Engineer: The target is a RelE/ParE family toxin from a type II toxin-antitoxin system in Bacillota: MYSLVLSKSSQKFLKKISDKGLMDKIRTELARIKEDYTIGSRKTGDLKGFWSLDVYYNKTNYEICYELIEDKGKFILVVLIGTRENFYKEVKRYIKTKH

The starting design is a 94-residue minibinder: MNFDALLSEEDREDLLENLEDIVEKAEAKKGKLSKKRRKELIKKAKEIIKFVKKPGITYREVFNRLKPLSDEFGLPVIVHDGIIYFSAWDLFYQ

Backbone model:
Amino acid sequence: MYSLVLSKSSQKFLKKISDKGLMDKIRTELARIKEDYTIGSRKTGDLKGFWSLDVYYNKTNYEICYELIEDKGKFILVVLIGTRENFYKEVKRYIKTKH
Amino acid sequence: MNFDALLSEEDREDLLENLEDIVEKAEAKKGKLSKKRRKELIKKAKEIIKFVKKPGITYREVFNRLKPLSDEFGLPVIVHDGIIYFSAWDLFYQ
Repeated sequence: MYSLVLSKSSQKFLKKISDKGLMDKIRTELARIKEDYTIGSRKTGDLKGFWSLDVYYNKTNYEICYELIEDKGKFILVVLIGTRENFYKEVKRYIKTKH
Repeated sequence: MNFDALLSEEDREDLLENLEDIVEKAEAKKGKLSKKRRKELIKKAKEIIKFVKKPGITYREVFNRLKPLSDEFGLPVIVHDGIIYFSAWDLFYQ
């Protein structure tokens, strides 16, 4: 029911992936989010309004940060995909630049 | 966003990169588009690329050119907090 839209940053992250197994894992998790966005964790505090899903692959913890846009349709905006290191800081930067 | 504002150089580069990626994936026969729809998507994306390269264009003009792709191909095009977002992930990977 929801359509996925990837931010520029998310698209750039995906283009940098050379590991086919990682790409396949992320594709699977994005499909799962599209089917049921509640599989992630609802964020609070500074990140209120966003969701995140941890993705473990080959000893690395990746995160997918997304938000729901239900204005003129049902969309899931994938705001950022990255490793856990600096992820919170990068999401806060995204929020700051929205204005 | 001020839709009547001129498209910034940063946003122009981002739009072109995204549109060129769509063309690349369609030419590589990614996704489940028919041959006919694939050719049409490539044609329309290339027309938008030519338009986006013009000086003095506005965000409104860009959105007006992208919206028909959403209507025709189901390419999500949204405006959220003054930013135009679009990607073809659903066309090529789902």

What is the site like?

Analyst: Every structure and outcome here is predicted by a model, with none measured experimentally. The site includes the target's strand from S3 to L6, a helix carrying K8, Q11, K12 and K15, and hydrophobic residues such as L14, L30, I69 and F75. The binder's first helix offers acidic side chains to the lysines. Its two strands lie against target residues including V5, L6 and F75, and its fourth helix reaches L14, R27 and L30. Each step is compared with the best design so far, which we call the template.

Engineer: What happens with N to E at position 18, D to E at positions 21 and 81, and Y to M at position 85?

Analyst: It scores far below the template. No reliable pose emerges, so only the old contacts can guide us. Binder D21 and D81 form salt bridges with target K15 and K98, which longer glutamates might disturb. Methionine also lacks the hydroxyl that binder Y85 can offer target Y94.

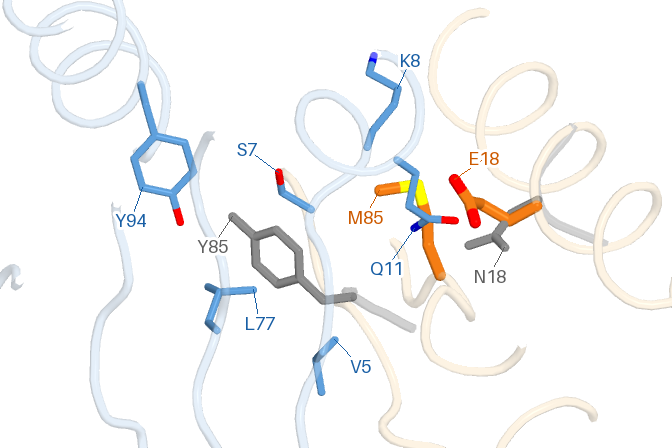
Y to M at position 85 and N to E at position 18, laid onto the template's pose, with old side chains gray, new ones orange and target residues, including Q11, L77 and Y94, blue. Each close-up shows one of several predicted models, with close polar atoms joined by dashes; the text follows the consensus of the predictions, so the two can differ.

Engineer: And N to P at position 18 with S to Q at position 87?

Analyst: Predicted binding is weaker, and the pose is uncertain. Binder S87, on the second strand, hydrogen-bonds to the backbone of target L6, where glutamine may be too long. Proline could also distort the binder's first helix.

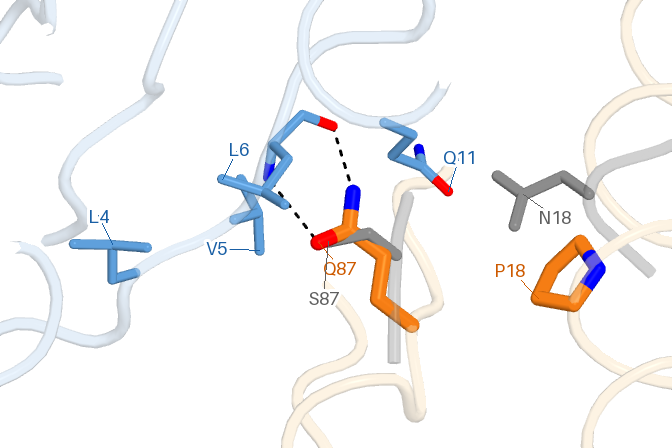
S to Q at position 87 and N to P at position 18, with target L6 and Q11.

Engineer: Take E to K at position 17, N to S at position 18, D to A at position 21 and D to Q at position 90.

Analyst: That combination scores far lower, with no dependable placement. Alanine cannot keep binder D21's salt bridge to target K15, and the new lysine brings positive charge near target K12. A poorer charge match is plausible, though no substitution is isolated.

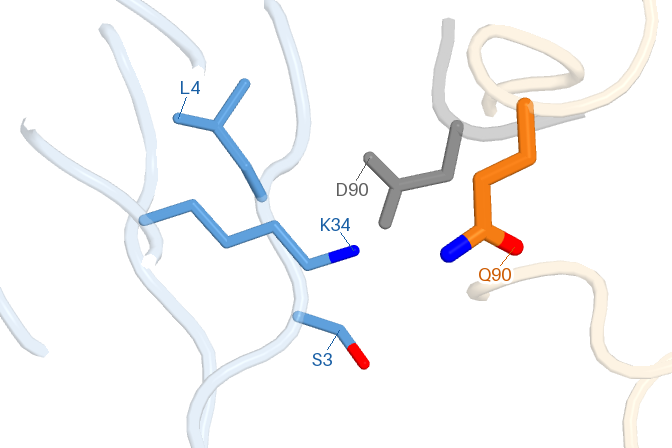
D to Q at position 90, with target S3, L4 and K34.

Engineer: What about D to T at position 21 and S to N at position 87?

Analyst: Predicted binding is much weaker, and the complex is unresolved. Threonine removes the charge paired with target K15, while asparagine adds bulk beside the backbone of target L6. Either could be responsible.

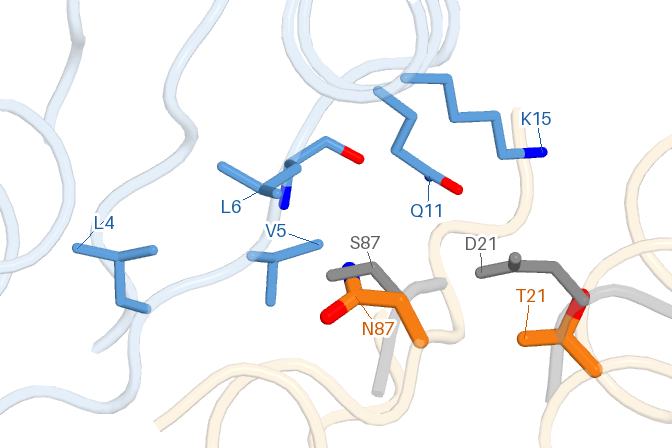
S to N at position 87 and D to T at position 21, with target L6 and K15.

Engineer: Next is N to V at position 18, A to S at position 88, W to Y at position 89 and D to Q at position 90.

Analyst: This scores above the template and replaces it. In the fourth helix, binder Y89 keeps tryptophan's contacts with target L6, L14, R27 and L30 and adds L4, so a smaller aromatic ring seems to suit this leucine-rich patch. Binder Q90 gives up the salt bridge to target K34, keeps the hydrogen bond to L4's backbone and rests against S3. Binder position 18 still only grazes target Q11, and position 88 has no steady partner. Elsewhere, binder E17 pairs with target K15, and binder S87 meets target Q11. The credit belongs to the substitutions as a group.

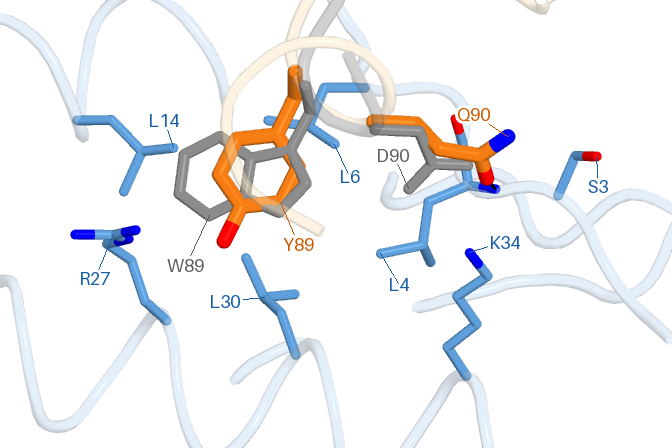
W to Y at position 89 and D to Q at position 90, with target L4, L6, L14, L30 and K34.

Engineer: How does E to R at position 10 fare with S to M at position 87?

Analyst: It scores far below the template, without a trustworthy pose. Binder E10 only brushes target K8, but arginine there could repel it. Methionine replaces serine's small hydroxyl-bearing side chain with a long nonpolar one beside target L6.

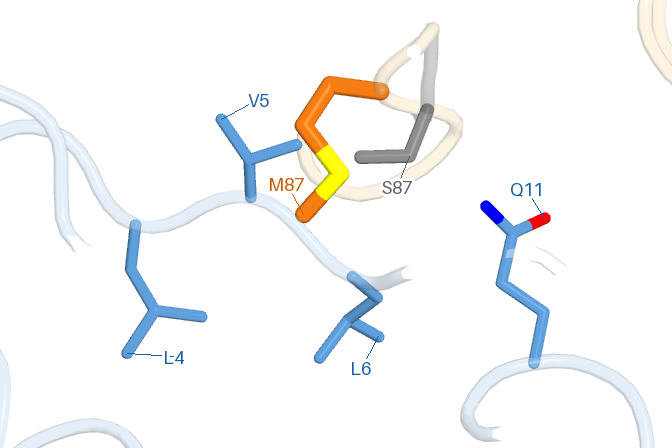
S to M at position 87, with target V5, L6 and Q11.

Engineer: And S to F at position 87 alone?

Analyst: Predicted binding is far weaker, and here one substitution accounts for it. Serine sits against target L6 and Q11 and hydrogen-bonds to L6's backbone, whereas phenylalanine yields no settled pose. I infer that this spot is tight and suits a small polar residue.

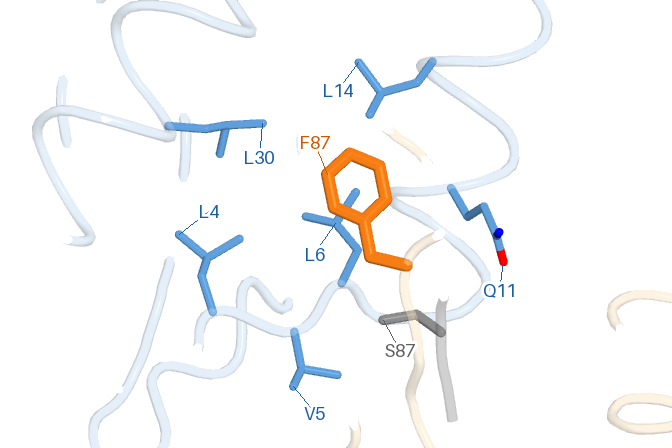
S to F at position 87, with target L6, Q11, L14 and L30.

Engineer: What follows from D to S at position 14 and D to P at position 81?

Analyst: The variant scores much lower and cannot be placed reliably. Binder D14 and D81 form salt bridges with target K8 and K98, and neither replacement is charged. Proline may also reshape the loop between the binder's strands.

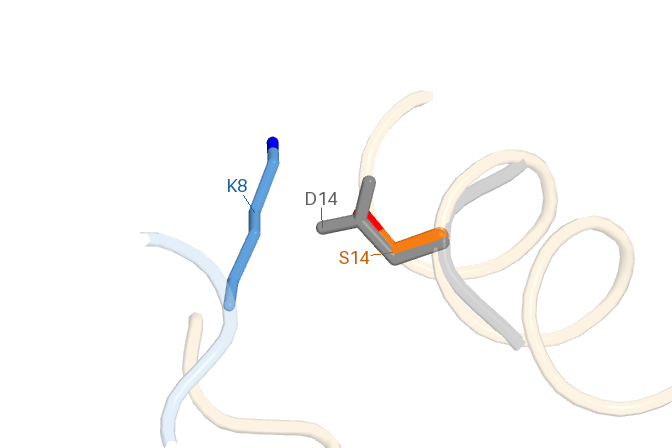
D to S at position 14, laid onto the template's pose, with target K8.

Engineer: What does Q to S at position 90 do?

Analyst: It scores about level, so the template keeps glutamine. Serine retains the hydrogen bond to target L4's backbone, while binder positions 90 and 76 both lose contact with target S3. That packing appears dispensable.

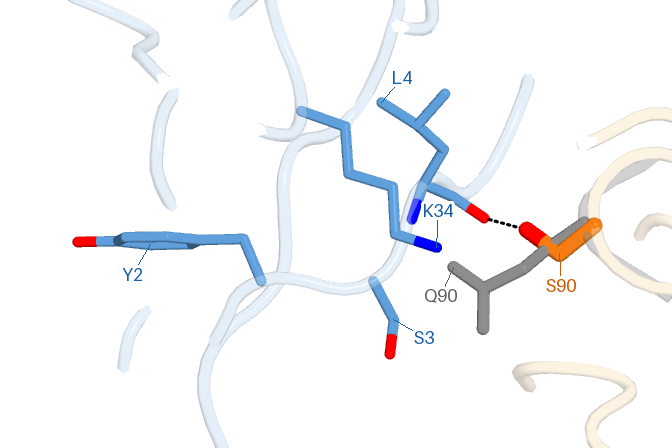
Q to S at position 90, with target S3, L4 and K34.

Engineer: And H to V at position 80 with Q to L at position 90?

Analyst: Predicted binding becomes much weaker, with no clear pose. Binder H80, on the first strand, lies against target I69 and hydrogen-bonds to E67, while binder Q90 bonds to target L4's backbone. Neither new side chain can hydrogen-bond, which may explain the loss.

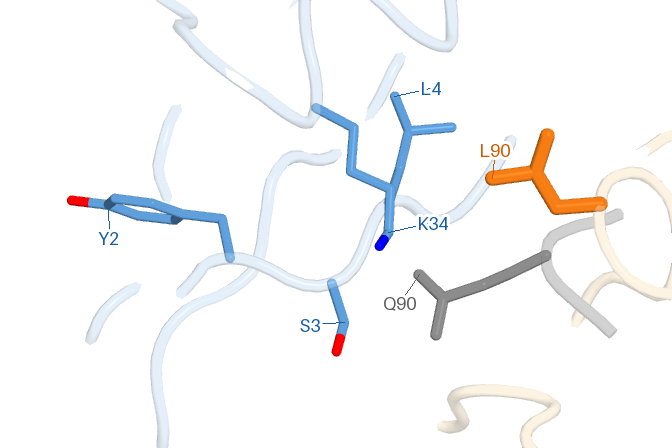
Q to L at position 90, with target S3, L4 and K34.

Engineer: Consider E to Q at position 17 and S to M at position 87.

Analyst: The pair scores far below the template, and its placement is uncertain. Glutamine removes the charge that pairs with target K15. Methionine probably crowds target L6, consistent with the other larger replacements for binder S87.

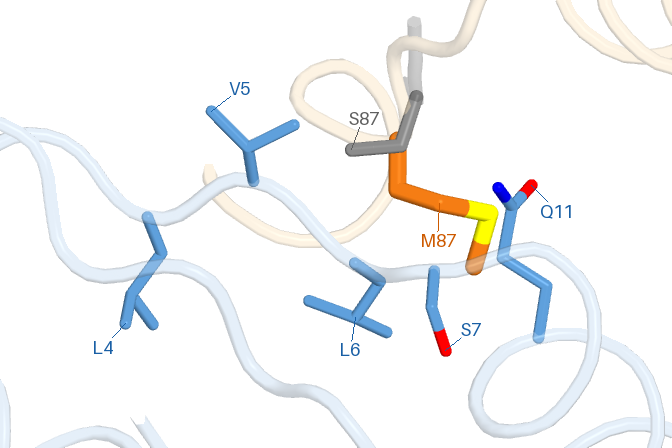
S to M at position 87, laid onto the template's pose, with target L6, S7 and Q11.

Engineer: How about D to E at position 14 and P to K at position 76?

Analyst: Predicted binding is weaker. Binder E14 still touches target K8 but loses the salt bridge, suggesting that reach matters as well as charge. On the first strand, binder K76 keeps target S3 and V5 but loses F75. The bridge from binder E17 to target K15 also disappears, so there are several possible causes.

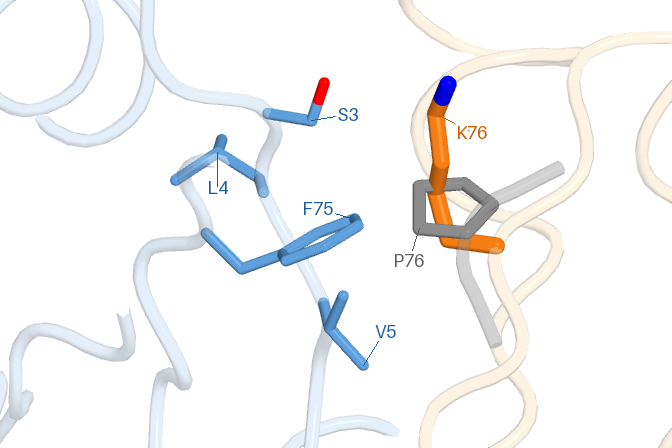
P to K at position 76, with target S3, V5 and F75.

Engineer: What about V to L at position 52?

Analyst: It scores above the template and is carried forward. Neither residue has a steady target contact from this place in the second helix, and binder P76 loses its contact with target S3. The contacts do not explain the gain, though leucine might improve the binder's internal packing.

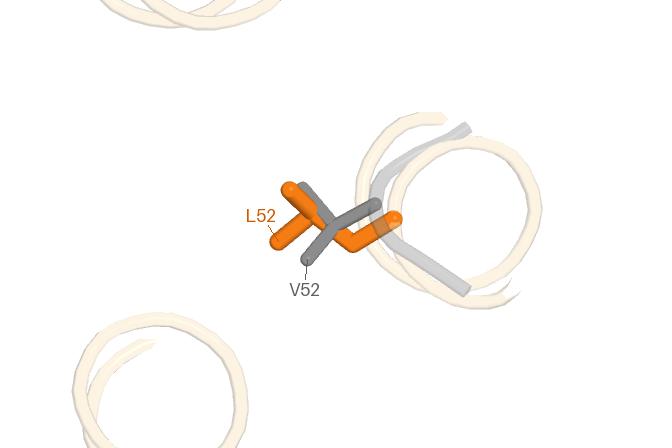
V to L at position 52, with no target residue near enough to draw.

Engineer: Take H to S at position 80, F to V at position 86, Q to S at position 90 and Q to Y at position 94.

Analyst: That step scores far lower. Binder S80 hydrogen-bonds to target K98 but loses histidine's contacts with E67 and I69, and binder I78 loses target V5 and I69. Binder V86 and S90 preserve their hydrogen bonds, and the new tyrosine lies against target K34. Reduced packing along the first strand is a plausible cause, though unproven.

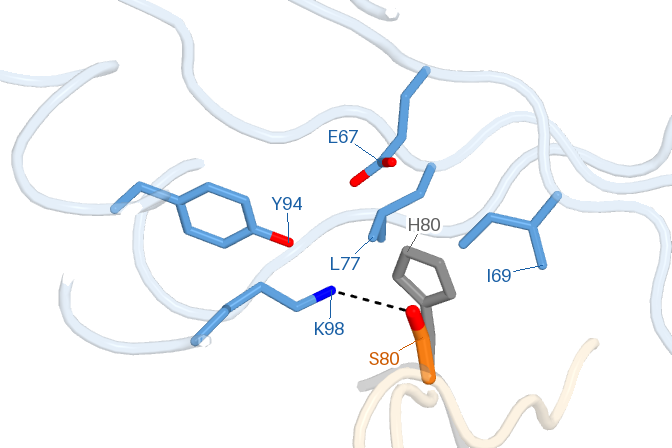
H to S at position 80, with target E67, I69 and K98.

Engineer: And K to L at position 25 with P to K at position 76?

Analyst: Predicted binding is stronger, and both substitutions enter the template. Binder position 25 has no steady target contact before or after, while K76 keeps target V5 and loses F75. Binder E17 shifts its salt bridge from target K15 to K8. Removing a lysine from the first helix might suit the positive target surface. However, K76 also appears in a lower-scoring pair, and neither substitution is tested alone.

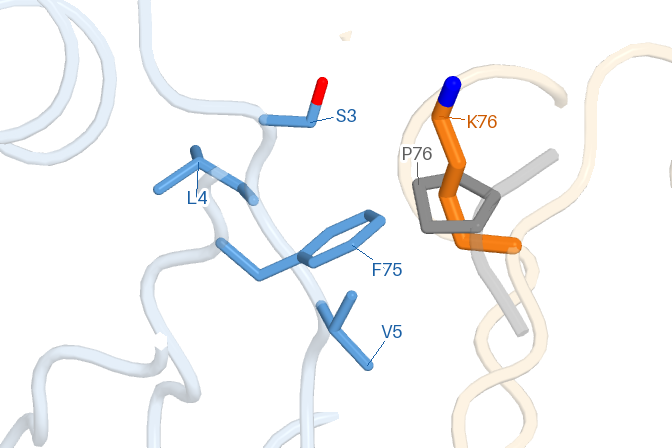
P to K at position 76, with target S3, L4, V5 and F75.

Engineer: What comes of D to Q at position 11 and I to V at position 22?

Analyst: The result scores higher and becomes the template. Binder position 11 loses a faint contact with target K98, and position 22 has no steady contact either way. Elsewhere, binder Y85 regains packing against target S7, and binder D81 no longer sits near the like-charged target E67. The benefit may therefore be indirect.

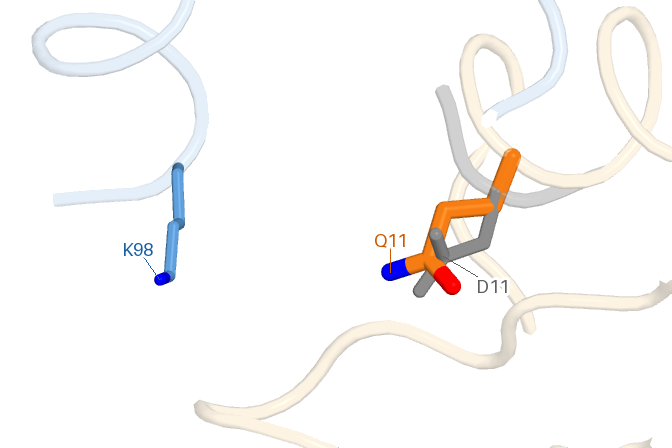
D to Q at position 11, with target K98.

Engineer: How do D to A at position 14 and S to F at position 87 fare?

Analyst: They score far below the template, with no reliable pose. Alanine cannot form the salt bridge to target K8. Phenylalanine brings a ring beside target V5 and L6, a substitution already costly by itself.

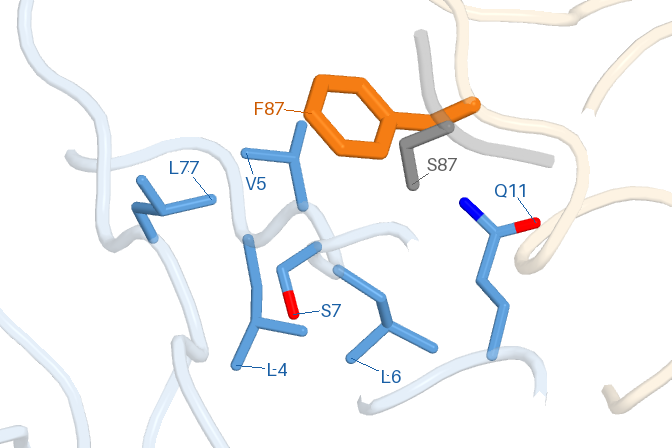
S to F at position 87, with target V5, L6, S7 and Q11.

Engineer: And V to F at position 18?

Analyst: Predicted binding is much weaker. In this template, binder V18 rests against target K8, whereas phenylalanine only skims target Q11. Binder H80 loses its hydrogen bond to target E67, and binder D81 and Y85 lose packing against target K98 and S7. The bulky ring may shift the wider interface.

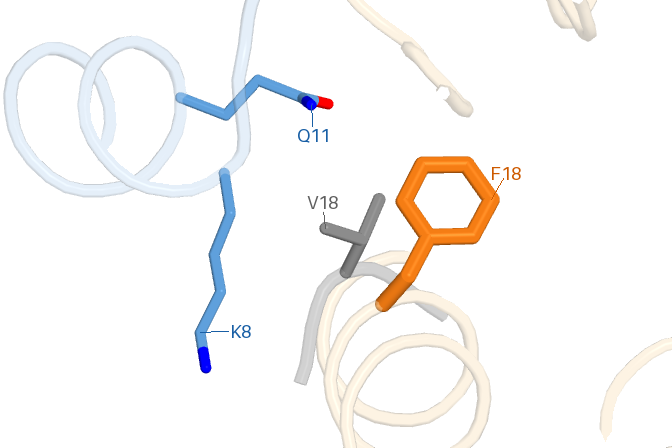
V to F at position 18, with target K8 and Q11.

Engineer: Which design is best overall?

Analyst: The template from step 16, which scores far above the start and has a confidently predicted interface. It carries the new binder residues Q11, V18, V22, L25, L52, K76, S88, Y89 and Q90: MNFDALLSEEQREDLLEVLEDVVELAEAKKGKLSKKRRKELIKKAKEIIKFLKKPGITYREVFNRLKPLSDEFGLKVIVHDGIIYFSSYQLFYQ

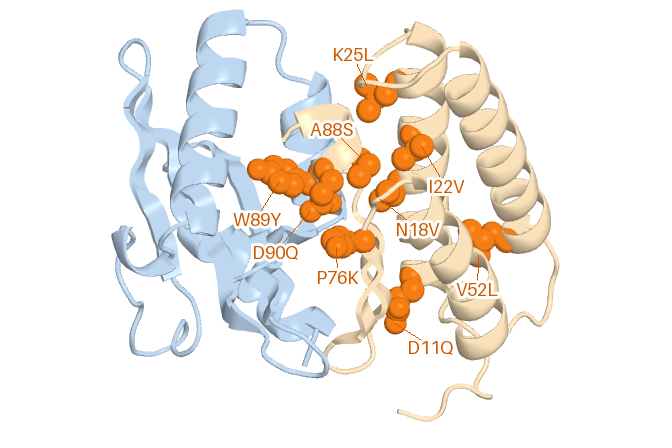
The whole final complex, with the target pale blue, the binder pale orange and side chains that differ from the start as orange spheres.

Engineer: What does this target want from a binder?

Analyst: The predictions favor an acidic first helix, with binder D14, E17, D21 and E24 facing target K8, K12 and K15, and a compact residue such as valine at position 18. Along the strands and their loop, they favor hydrophobic I78 against target V5 and F75, H80 bonding to target E67, D81 paired with target K98, and Y85 reaching target L77 and Y94. The clearest preference is for a small serine at position 87, beside target L6's backbone.

In the fourth helix, they favor an aromatic residue at position 89 against the target's leucines, and glutamine or serine at position 90 bonding to target L4's backbone. Positions away from the interface, such as 52, can also help.

They disfavor bulk at positions 87 and 18, each shown by a single substitution. Removing the acidic partners of the target's lysines or replacing binder H80 also looks costly, although that evidence comes from combined substitutions.